A tyrosine on a loop of UPF0102 protein CMI18_13130, from Opitutae, stood out in the site covered by this antibody Fv, with aromatic rings of the heavy chain gathered around it. The structures here were computed rather than measured, and every statement about binding is likewise a prediction drawn from a modeled interface.

Target: MNPLNPLRALRFFIEAISGRRNFLNLTASEKGRLGEREAERHLKKKGFRIVKRNWRKGHDEIDLICRDQETLVFVEVRTRKDKALVSGYHSVTPKKKRALLRVCKGYLRSRRKYVQHYRFDLVEVRWLEDGKVACLHYENVALFPNRSH

Starting antibody: VH: DVQLQESGPSLVKPSQTLSLTCSVTGDSVEDGQWSWIRKFPGNRLEYMGFVNFIGYIYYNPSLKSRISITRDTSKNQYYLDLNSVTTEDTATYYCANNGPYYWGQGTLVTVSA VL: DIVLTQSPATLSVTPGNSVSLSCRASQSVSNYLHWYQQKSHESPRLLIKYASQLESGIPSRFSGSGSGTDFTLSINSVETEDFGMYFCQQSLNVPYTFGGGTKLEIK

The two are predicted to dock like this:
């Protein structure tokens, strides 16, 4: 295996944050909120429609639920403060995957109509030294068991 | 490597219930999507229904009042019941997983008086 | 229900030649169109998923194209092992449906 995920399924958009805010002085909570905001901006630029934010079932949460044409897309947002190379899906632990699977199943069960097409995406938001942000979008990351196409 | 094997009677009388078992190895019936598909004489394929990992069950409307799909996770099996069969239900029945990616070998069921 | 119409019903070919098999949908299925092969006395085998994605382990002489309503399975340089039935299947909407099949046979 290539140590860098060769399928990186990445669409790099570096979006400059105006120089009005100093990202390095933000709390972890503030960075997380800004990261989710940047992930939404990135997804909307790609033509996704936001359906739900911060959907919860019990103690489990998924950051975003979107529609990409015919497909329902569950999105987890990860905020990183360094400019290290993309770590890819490898940064999501088995415990976190199980929690994500539970909440996504809960959402799918809650629909009145059967949801035929869905997937899981990961968006990494990196806050760069110059105040710019990079969104690293991994599409169709393994989470769900194999199913009808 | 996923393997599926159908079992059940090869002959059923009209008006009776056709009952088939799919035994699965190499994956869990709790995960993914587990389907029944049949092939009629003359090569017409019909997707009958499925049960999937969230517990949702789908039945083709052409069969909705007659069909039942269930599973037993302790045996790693899932089942087809088709009520009130007629000679038009004569077909080769397949269990299949997901897309489907893997199919069982198929079992011919003949409905005849 | 979405009807898939395959043509021709039978296609006779000399090994080494190339062929194309057609599948047409009664309404758009986007790229949710898949191709299966069924040889005599065997179960169906997935060849192509999502119109053009070659399934792992399938020879590169197989390819798929199309979107919406008009789809093609191509076999470059047919081999003797390729003879049998070919079915298209749509998965955009339940009930999922299959085409009537194309029989590929030796000339």
């Amino acid at each position: 295996m290539n140590p860098l995920n060769p399928l990186r399924a990445l669409r790099f958009f570096i979006e400059a944050i105006s120089g009005r805010r100093n990202f390095l002085n933000l709390t972890a909570s503030e960075k997380g909120r800004l990261g989710e905001r940047e992930a939404e901006r990135h997804l909307k630029k790609k033509g996704f429609r936001i359906v739900k934010r911060n959907w919860r079932k019990g103690h489990d949460e998924i950051d975003l639920i979107c529609r990409d044409q015919e497909t329902l897309v569950f999105v987890e947002v990860r905020t990183r403060k360094d400019k290290a190379l993309v770590s890819g899906y490898h940064s999501v632990t088995p415990k976190k995957k199980r929690a994500l699977l539970r909440v996504c199943k809960g959402y799918l069960r809650s629909r009145r109509k059967y949801v035929q097409h869905y997937r899981f995406d990961l968006v990494e938001v990196r806050w760069l030294e110059d105040g710019k942000v990079a969104c690293l979008h991994y599409e169709n990351v393994a989470l769900f068991p194999n199913r009808s196409h | 490597d996923v393997q599926l094997q159908e079992s059940g009677p090869s002959l059923v009388k009209p008006s009776q219930t056709l009952s088939l078992t799919c035994s699965v190895t190499g994956d869990s019936v709790e995960d993914g999507q587990w389907s029944w598909i049949r092939k009629f004489p003359g090569n017409r394929l019909e997707y009958m229904g499925f049960v999937n990992f969230i517990g949702y069950i789908y039945y083709n409307p052409s069969l909705k009042s007659r069909i039942s799909i269930t599973r037993d996770t302790s045996k790693n099996q899932y089942y087809l019941d088709l009520n009130s069969v007629t000679t038009e239900d004569t077909a080769t029945y397949y269990c299949a997983n997901n897309g489907p990616y893997y199919w069982g070998q198929g079992t011919l069921v003949t409905v005849s008086a | 229900d979405i009807v898939l119409t395959q043509s021709p019903a039978t296609l006779s070919v000399t090994p080494g030649n190339s062929v194309s098999l057609s599948c047409r949908a009664s309404q758009s299925v986007s790229n949710y169109l898949h191709w299966y092969q069924q040889k005599s006395h065997e179960s169906p085998r997935l060849l192509i998923k999502y119109a053009s994605q070659l399934e792992s382990g399938i020879p590169s002489r197989f390819s798929g194209s199309g979107s919406g309503t008009d789809f093609t399975l191509s076999i470059n340089s047919v081999e003797t092992e390729d003879f049998g039935m070919y079915f298209c299947q749509q998965s955009l909407n339940v009930p999922y449906t299959f085409g009537g099949g194309t029989k590929l046979e030796i000339k």

Antibody residues are marked heavy or light, and unmarked ones belong to the target; numbering is sequential along each chain. Besides that tyrosine, Y114, the site included nearby Q116, H117 and Y118, a helix bearing K105, L108 and R109, a patch at E70, and the tail from F144 to H149. Each mutant was compared with the parent sequence, the best design up to that point.

## Mutant 1: heavy Y56L

Heavy Y56L replaced a CDR-H2 ring that lay against Y114. The predicted effect was strongly negative, and the edit was dropped. No reliable pose emerged, but leucine may have been a poor substitute for a broad, flat ring beside the target's tyrosine.

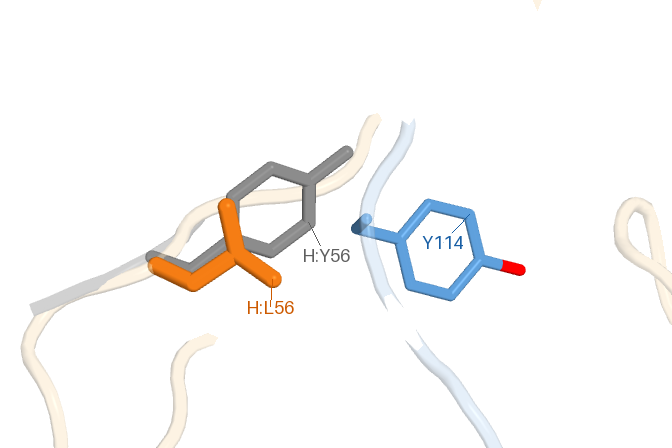
Heavy Y56L is shown with the old side chain in gray, the new one in orange and target Y114 in blue. Here and below, any dashes link polar atoms that lie close in one sampled model; the discussion ignores those that don't recur across predictions.

## Mutant 2: heavy I54L + light Y32F

Heavy I54, in CDR-H2, rested on K105, L108 and R109, while light Y32, in CDR-L1, touched E70 and H117 and hydrogen-bonded to T71. Heavy I54L + light Y32F was predicted to strengthen binding and became the parent sequence.

The leucine kept the helix contacts, including a backbone hydrogen bond to R109. The phenylalanine, lacking a hydroxyl, gave up T71 but added H149, and heavy Q33 lost its hydrogen bond to Y114. Better nonpolar fit may have outweighed the lost bonds, though neither edit could be credited alone.

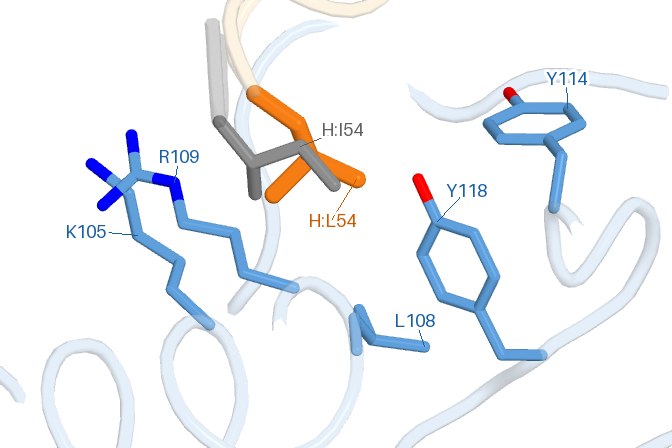
Heavy I54L is shown with target K105, L108, R109, Y114 and Y118.

## Mutant 3: light V94L

In CDR-L3, light V94L lengthened a residue that met Q116 through packing and a backbone hydrogen bond. It was expected to enhance affinity and was carried forward. The hydrogen bond was absent from this model, but leucine touched Y114 as well as Q116, so its extra reach probably helped to cover the ring.

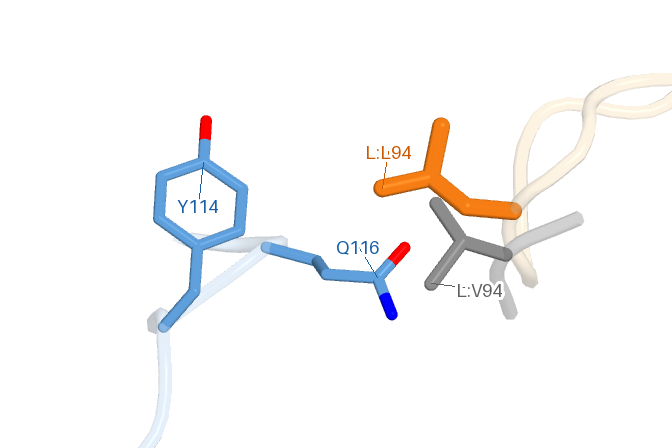
Light V94L is shown beside target Y114 and Q116.

## Mutant 4: heavy Q33E + heavy Y56V

Heavy Q33E put a charge on a CDR-H1 residue that only grazed Y114 and N146, and heavy Y56V removed a ring from beside Y114. The mutant was a poorer predicted binder and was set aside.

Both positions kept their partners, and light L92 gained a backbone hydrogen bond to Q116. Lost aromatic surface would fit the earlier leucine result at heavy 56, although an unpaired charge could also have cost something.

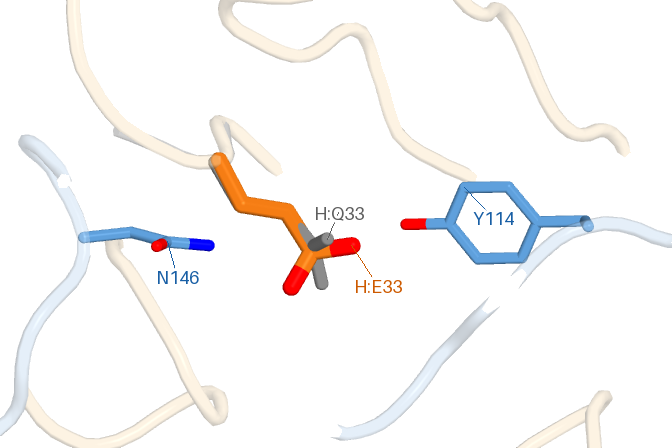
Heavy Q33E is shown near target Y114 and N146, with the old binder laid onto the new pose.

## Mutant 5: heavy F50V + heavy N98H

Heavy F50V shrank another CDR-H2 ring bordering Y114, while heavy N98H enlarged a CDR-H3 residue lying against N146. Together they were predicted to weaken binding sharply, so the parent sequence stayed. The complex could not be modeled with confidence. A gap beside Y114 or a poorly fitting histidine could have been responsible.

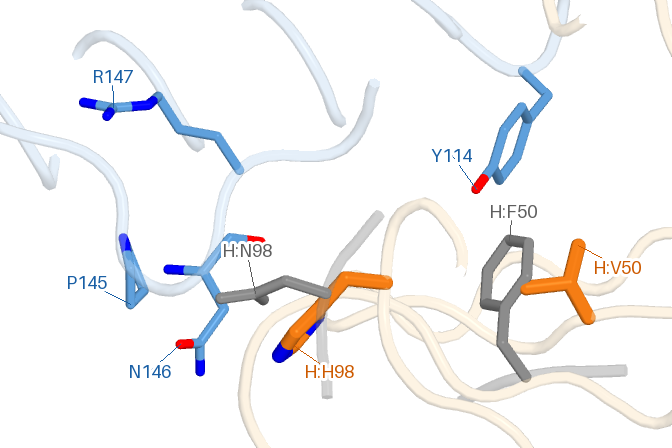
Heavy F50V + heavy N98H is shown with target Y114, P145, N146 and R147.

## Mutant 6: heavy L54I + light Y96H

Heavy L54I restored isoleucine against K105 and L108, and light Y96H changed a CDR-L3 residue that brushed Q116. Predicted binding was essentially unchanged, and neither edit was kept.

Isoleucine made the same contacts as leucine, the histidine found no lasting partner, and heavy F53 gained a backbone hydrogen bond to K105. Unless the edits offset each other, the helix seemed to accept either isomer.

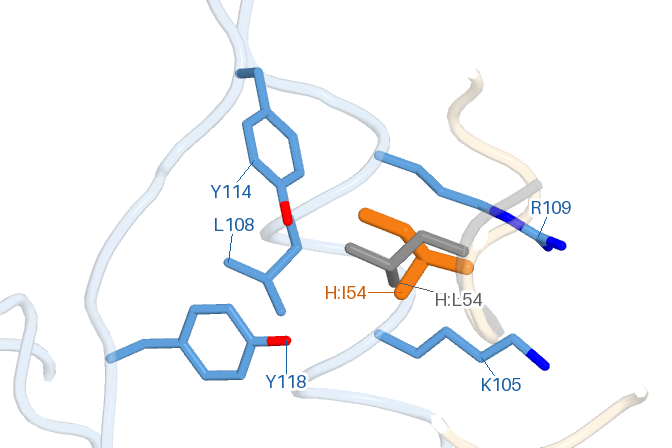
Heavy L54I appears among target K105, L108, R109, Y114 and Y118.

## Mutant 7: heavy D31G + heavy L54N

Heavy D31G removed a CDR-H1 side chain resting on P145, and heavy L54N made the residue against K105 and L108 polar. The pair was expected to reduce affinity greatly and was discarded.

There was no dependable pose to inspect. An amide would plausibly suit the helix's nonpolar surface badly, and glycine might have loosened its loop, but the two effects could not be separated.

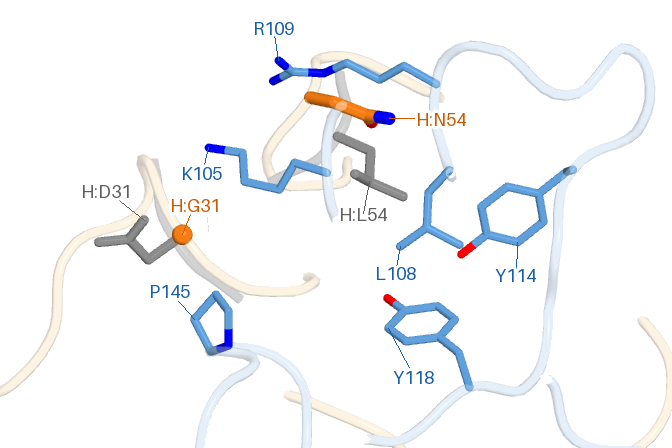
Heavy D31G + heavy L54N is laid onto the earlier pose, near target K105, L108, R109 and P145.

## Mutant 8: heavy F53R

Heavy F53R altered the CDR-H2 ring nestled among K105, Y118, F144, P145 and N146. This made a far poorer predicted binder, which was not retained. Its placement was uncertain, but arginine probably matched the largely nonpolar pocket badly and brought positive charge close to K105.

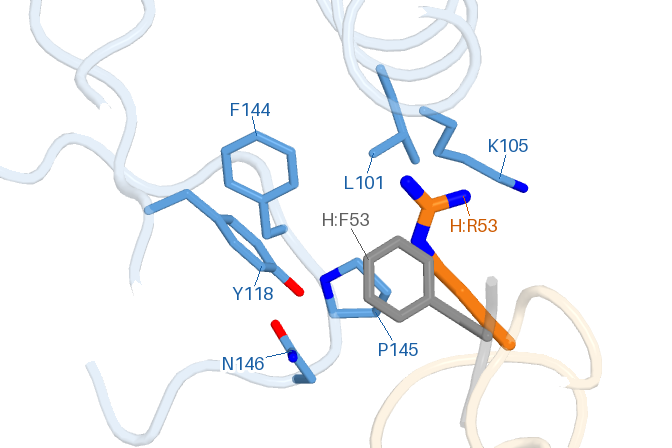
Heavy F53R is overlaid on the earlier pose, with target K105, Y118, F144 and P145.

## Mutant 9: heavy L54M

Heavy L54M placed an unbranched side chain where leucine met K105 and L108. The predicted effect was large and negative, and leucine stayed.

Methionine kept those contacts and the backbone bond to R109, and heavy D27 gained a hydrogen bond to N146. However, heavy F53 lost touch with Y118. The longer chain may have disturbed its neighbor, though the contacts only partly explained so large a drop.

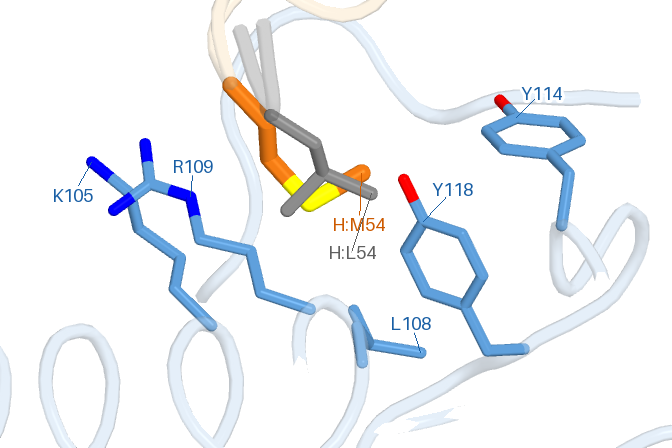
Heavy L54M is drawn with target K105, L108, R109, Y114 and Y118.

## Mutant 10: heavy L54I + light L94P

Heavy L54I, facing K105 and L108, returned alongside light L94P, which replaced the leucine spanning Y114 and Q116. The combination was predicted to weaken binding and went no further.

Proline touched only Q116, and isoleucine traded packing against K105 for R109. Heavy N98 and heavy Y101 picked up R147 and H149, respectively. Since isoleucine had been tolerated before, proline's shorter reach or rigid backbone was the likelier cause.

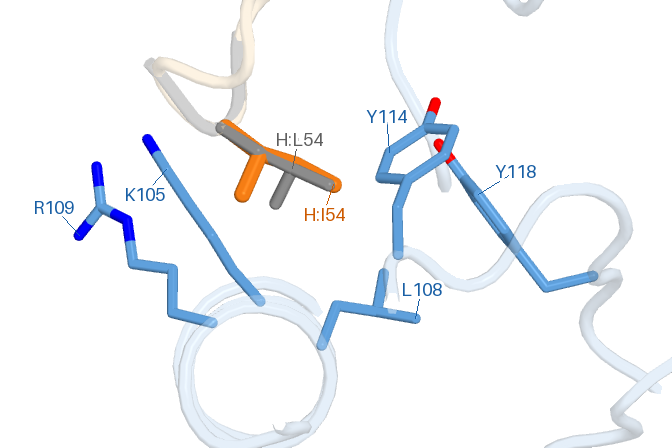
Heavy L54I is seen against target K105, L108, R109, Y114 and Y118.

## Mutant 11: heavy N98R + heavy G99H

Heavy N98R + heavy G99H added bulk to CDR-H3, where the asparagine touched N146 and the glycine skimmed S148. The predicted effect was about neutral, leaving the parent sequence in place. Arginine stayed against N146 and hydrogen-bonded to its backbone, while histidine made no stable contact. The new bond may only have repaid the cost of ordering a long side chain.

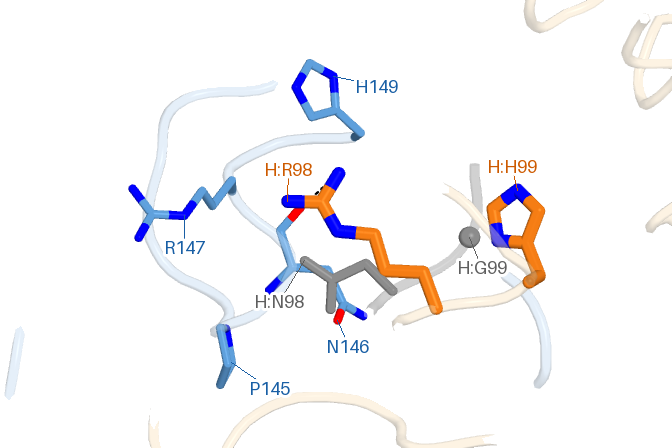
Heavy N98R + heavy G99H is shown along target P145, N146, R147 and H149.

## Mutant 12: light S30E

Light S30E introduced an acid in CDR-L1, where serine made only glancing contact with Q69. It was expected to reduce affinity severely and was rejected. No trustworthy pose was obtained, but repulsion from nearby E70 was a plausible reason.

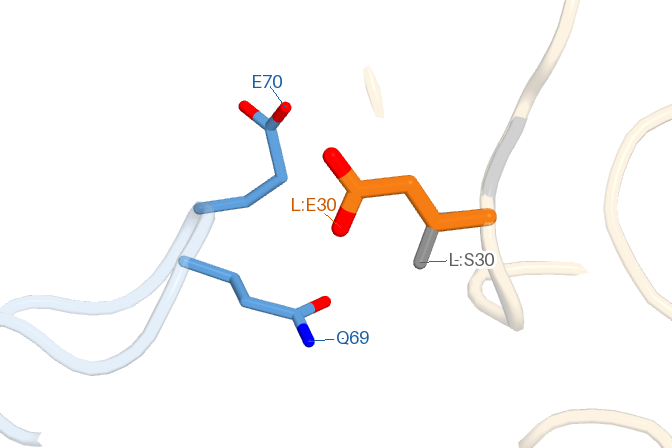
Light S30E is superimposed on the earlier pose, beside target Q69 and E70.

## Mutant 13: heavy F53N + light L92Y

Heavy F53N put a small amide in the pocket formed around Y118, F144 and P145. Light L92Y enlarged a CDR-L3 residue that touched E70 and made a backbone hydrogen bond to H117. Predicted binding weakened greatly, and both edits were dropped.

The mutant had no convincing pose. Loss of the heavy F53 ring would agree with the arginine result, although crowding by the new tyrosine remained possible.

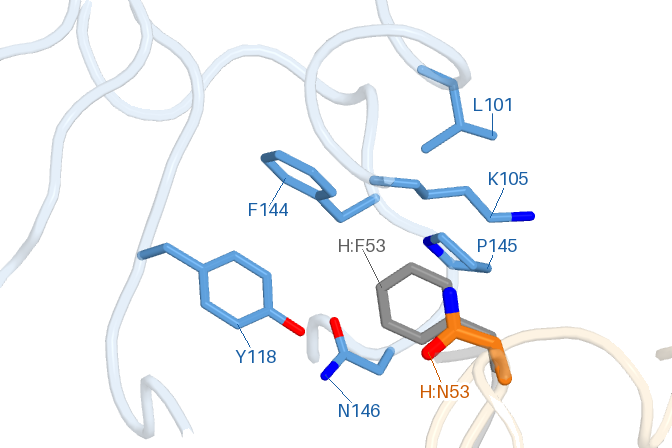
Heavy F53N is laid onto the earlier pose, among target K105, Y118, F144 and P145.

## Mutant 14: heavy Y101Q

Heavy Y101Q replaced a CDR-H3 tyrosine that had touched H149 at the start but had no consistent contact in the parent sequence. The predicted effect was positive, and the edit was kept. Glutamine settled against S148, suggesting that a slimmer, flexible polar side chain better suited the polar end of the tail.

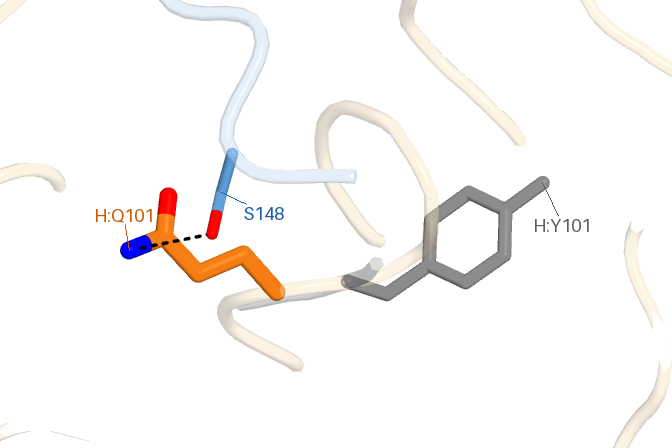
Heavy Y101Q is shown next to target S148.

## Mutant 15: heavy D27W

Heavy D27W placed a large ring at a CDR-H1 position with no regular target partner. Expected affinity hardly moved, and the edit was not adopted. Tryptophan merely brushed P145, probably burying too little surface to matter.

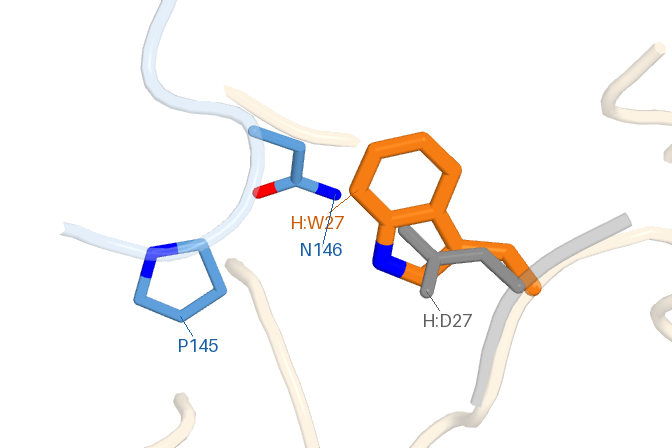
Heavy D27W is shown near target P145 and N146.

## The resulting design

The best design combined heavy I54L + heavy Y101Q + light Y32F + light V94L. It was a far better predicted binder than the start, with an interface modeled at moderate confidence.

Final antibody: VH: DVQLQESGPSLVKPSQTLSLTCSVTGDSVEDGQWSWIRKFPGNRLEYMGFVNFLGYIYYNPSLKSRISITRDTSKNQYYLDLNSVTTEDTATYYCANNGPQYWGQGTLVTVSA VL: DIVLTQSPATLSVTPGNSVSLSCRASQSVSNFLHWYQQKSHESPRLLIKYASQLESGIPSRFSGSGSGTDFTLSINSVETEDFGMYFCQQSLNLPYTFGGGTKLEIK

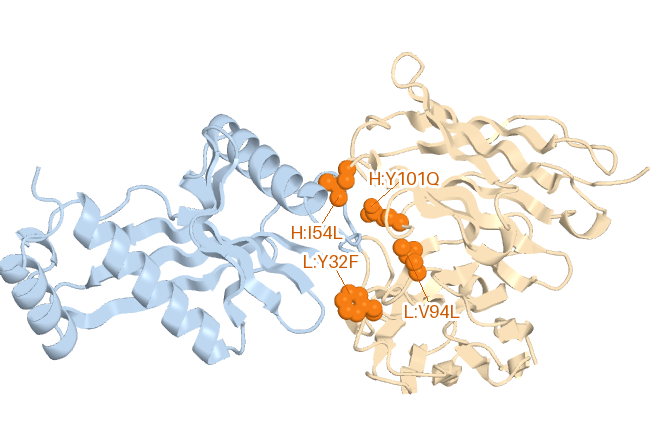
The whole final complex is shown with the target in pale blue, the binder in pale orange and the changed side chains as orange spheres.

## What the predictions favored

CDR-H2 appeared to carry much of the interface. The predictions favored phenylalanine at heavy 53 for the pocket by Y118, F144 and P145, and a branched nonpolar residue, leucine or isoleucine, at heavy 54 against the helix. Around Y114, they favored an aromatic ring at heavy 56, probably another at heavy 50, and the reach of leucine at light 94.

Along the tail, glutamine was preferred to tyrosine at heavy 101. Phenylalanine at light 32 and leucine at light 92 covered the region of E70 and H117, though neither was tested alone.

The predictions argued against charged or polar residues at heavy 53, methionine and possibly asparagine at heavy 54, smaller side chains around Y114, and an acid at light 30 near E70. Extra bulk at heavy 27, or at heavy 98 and 99 together, brought no predicted gain.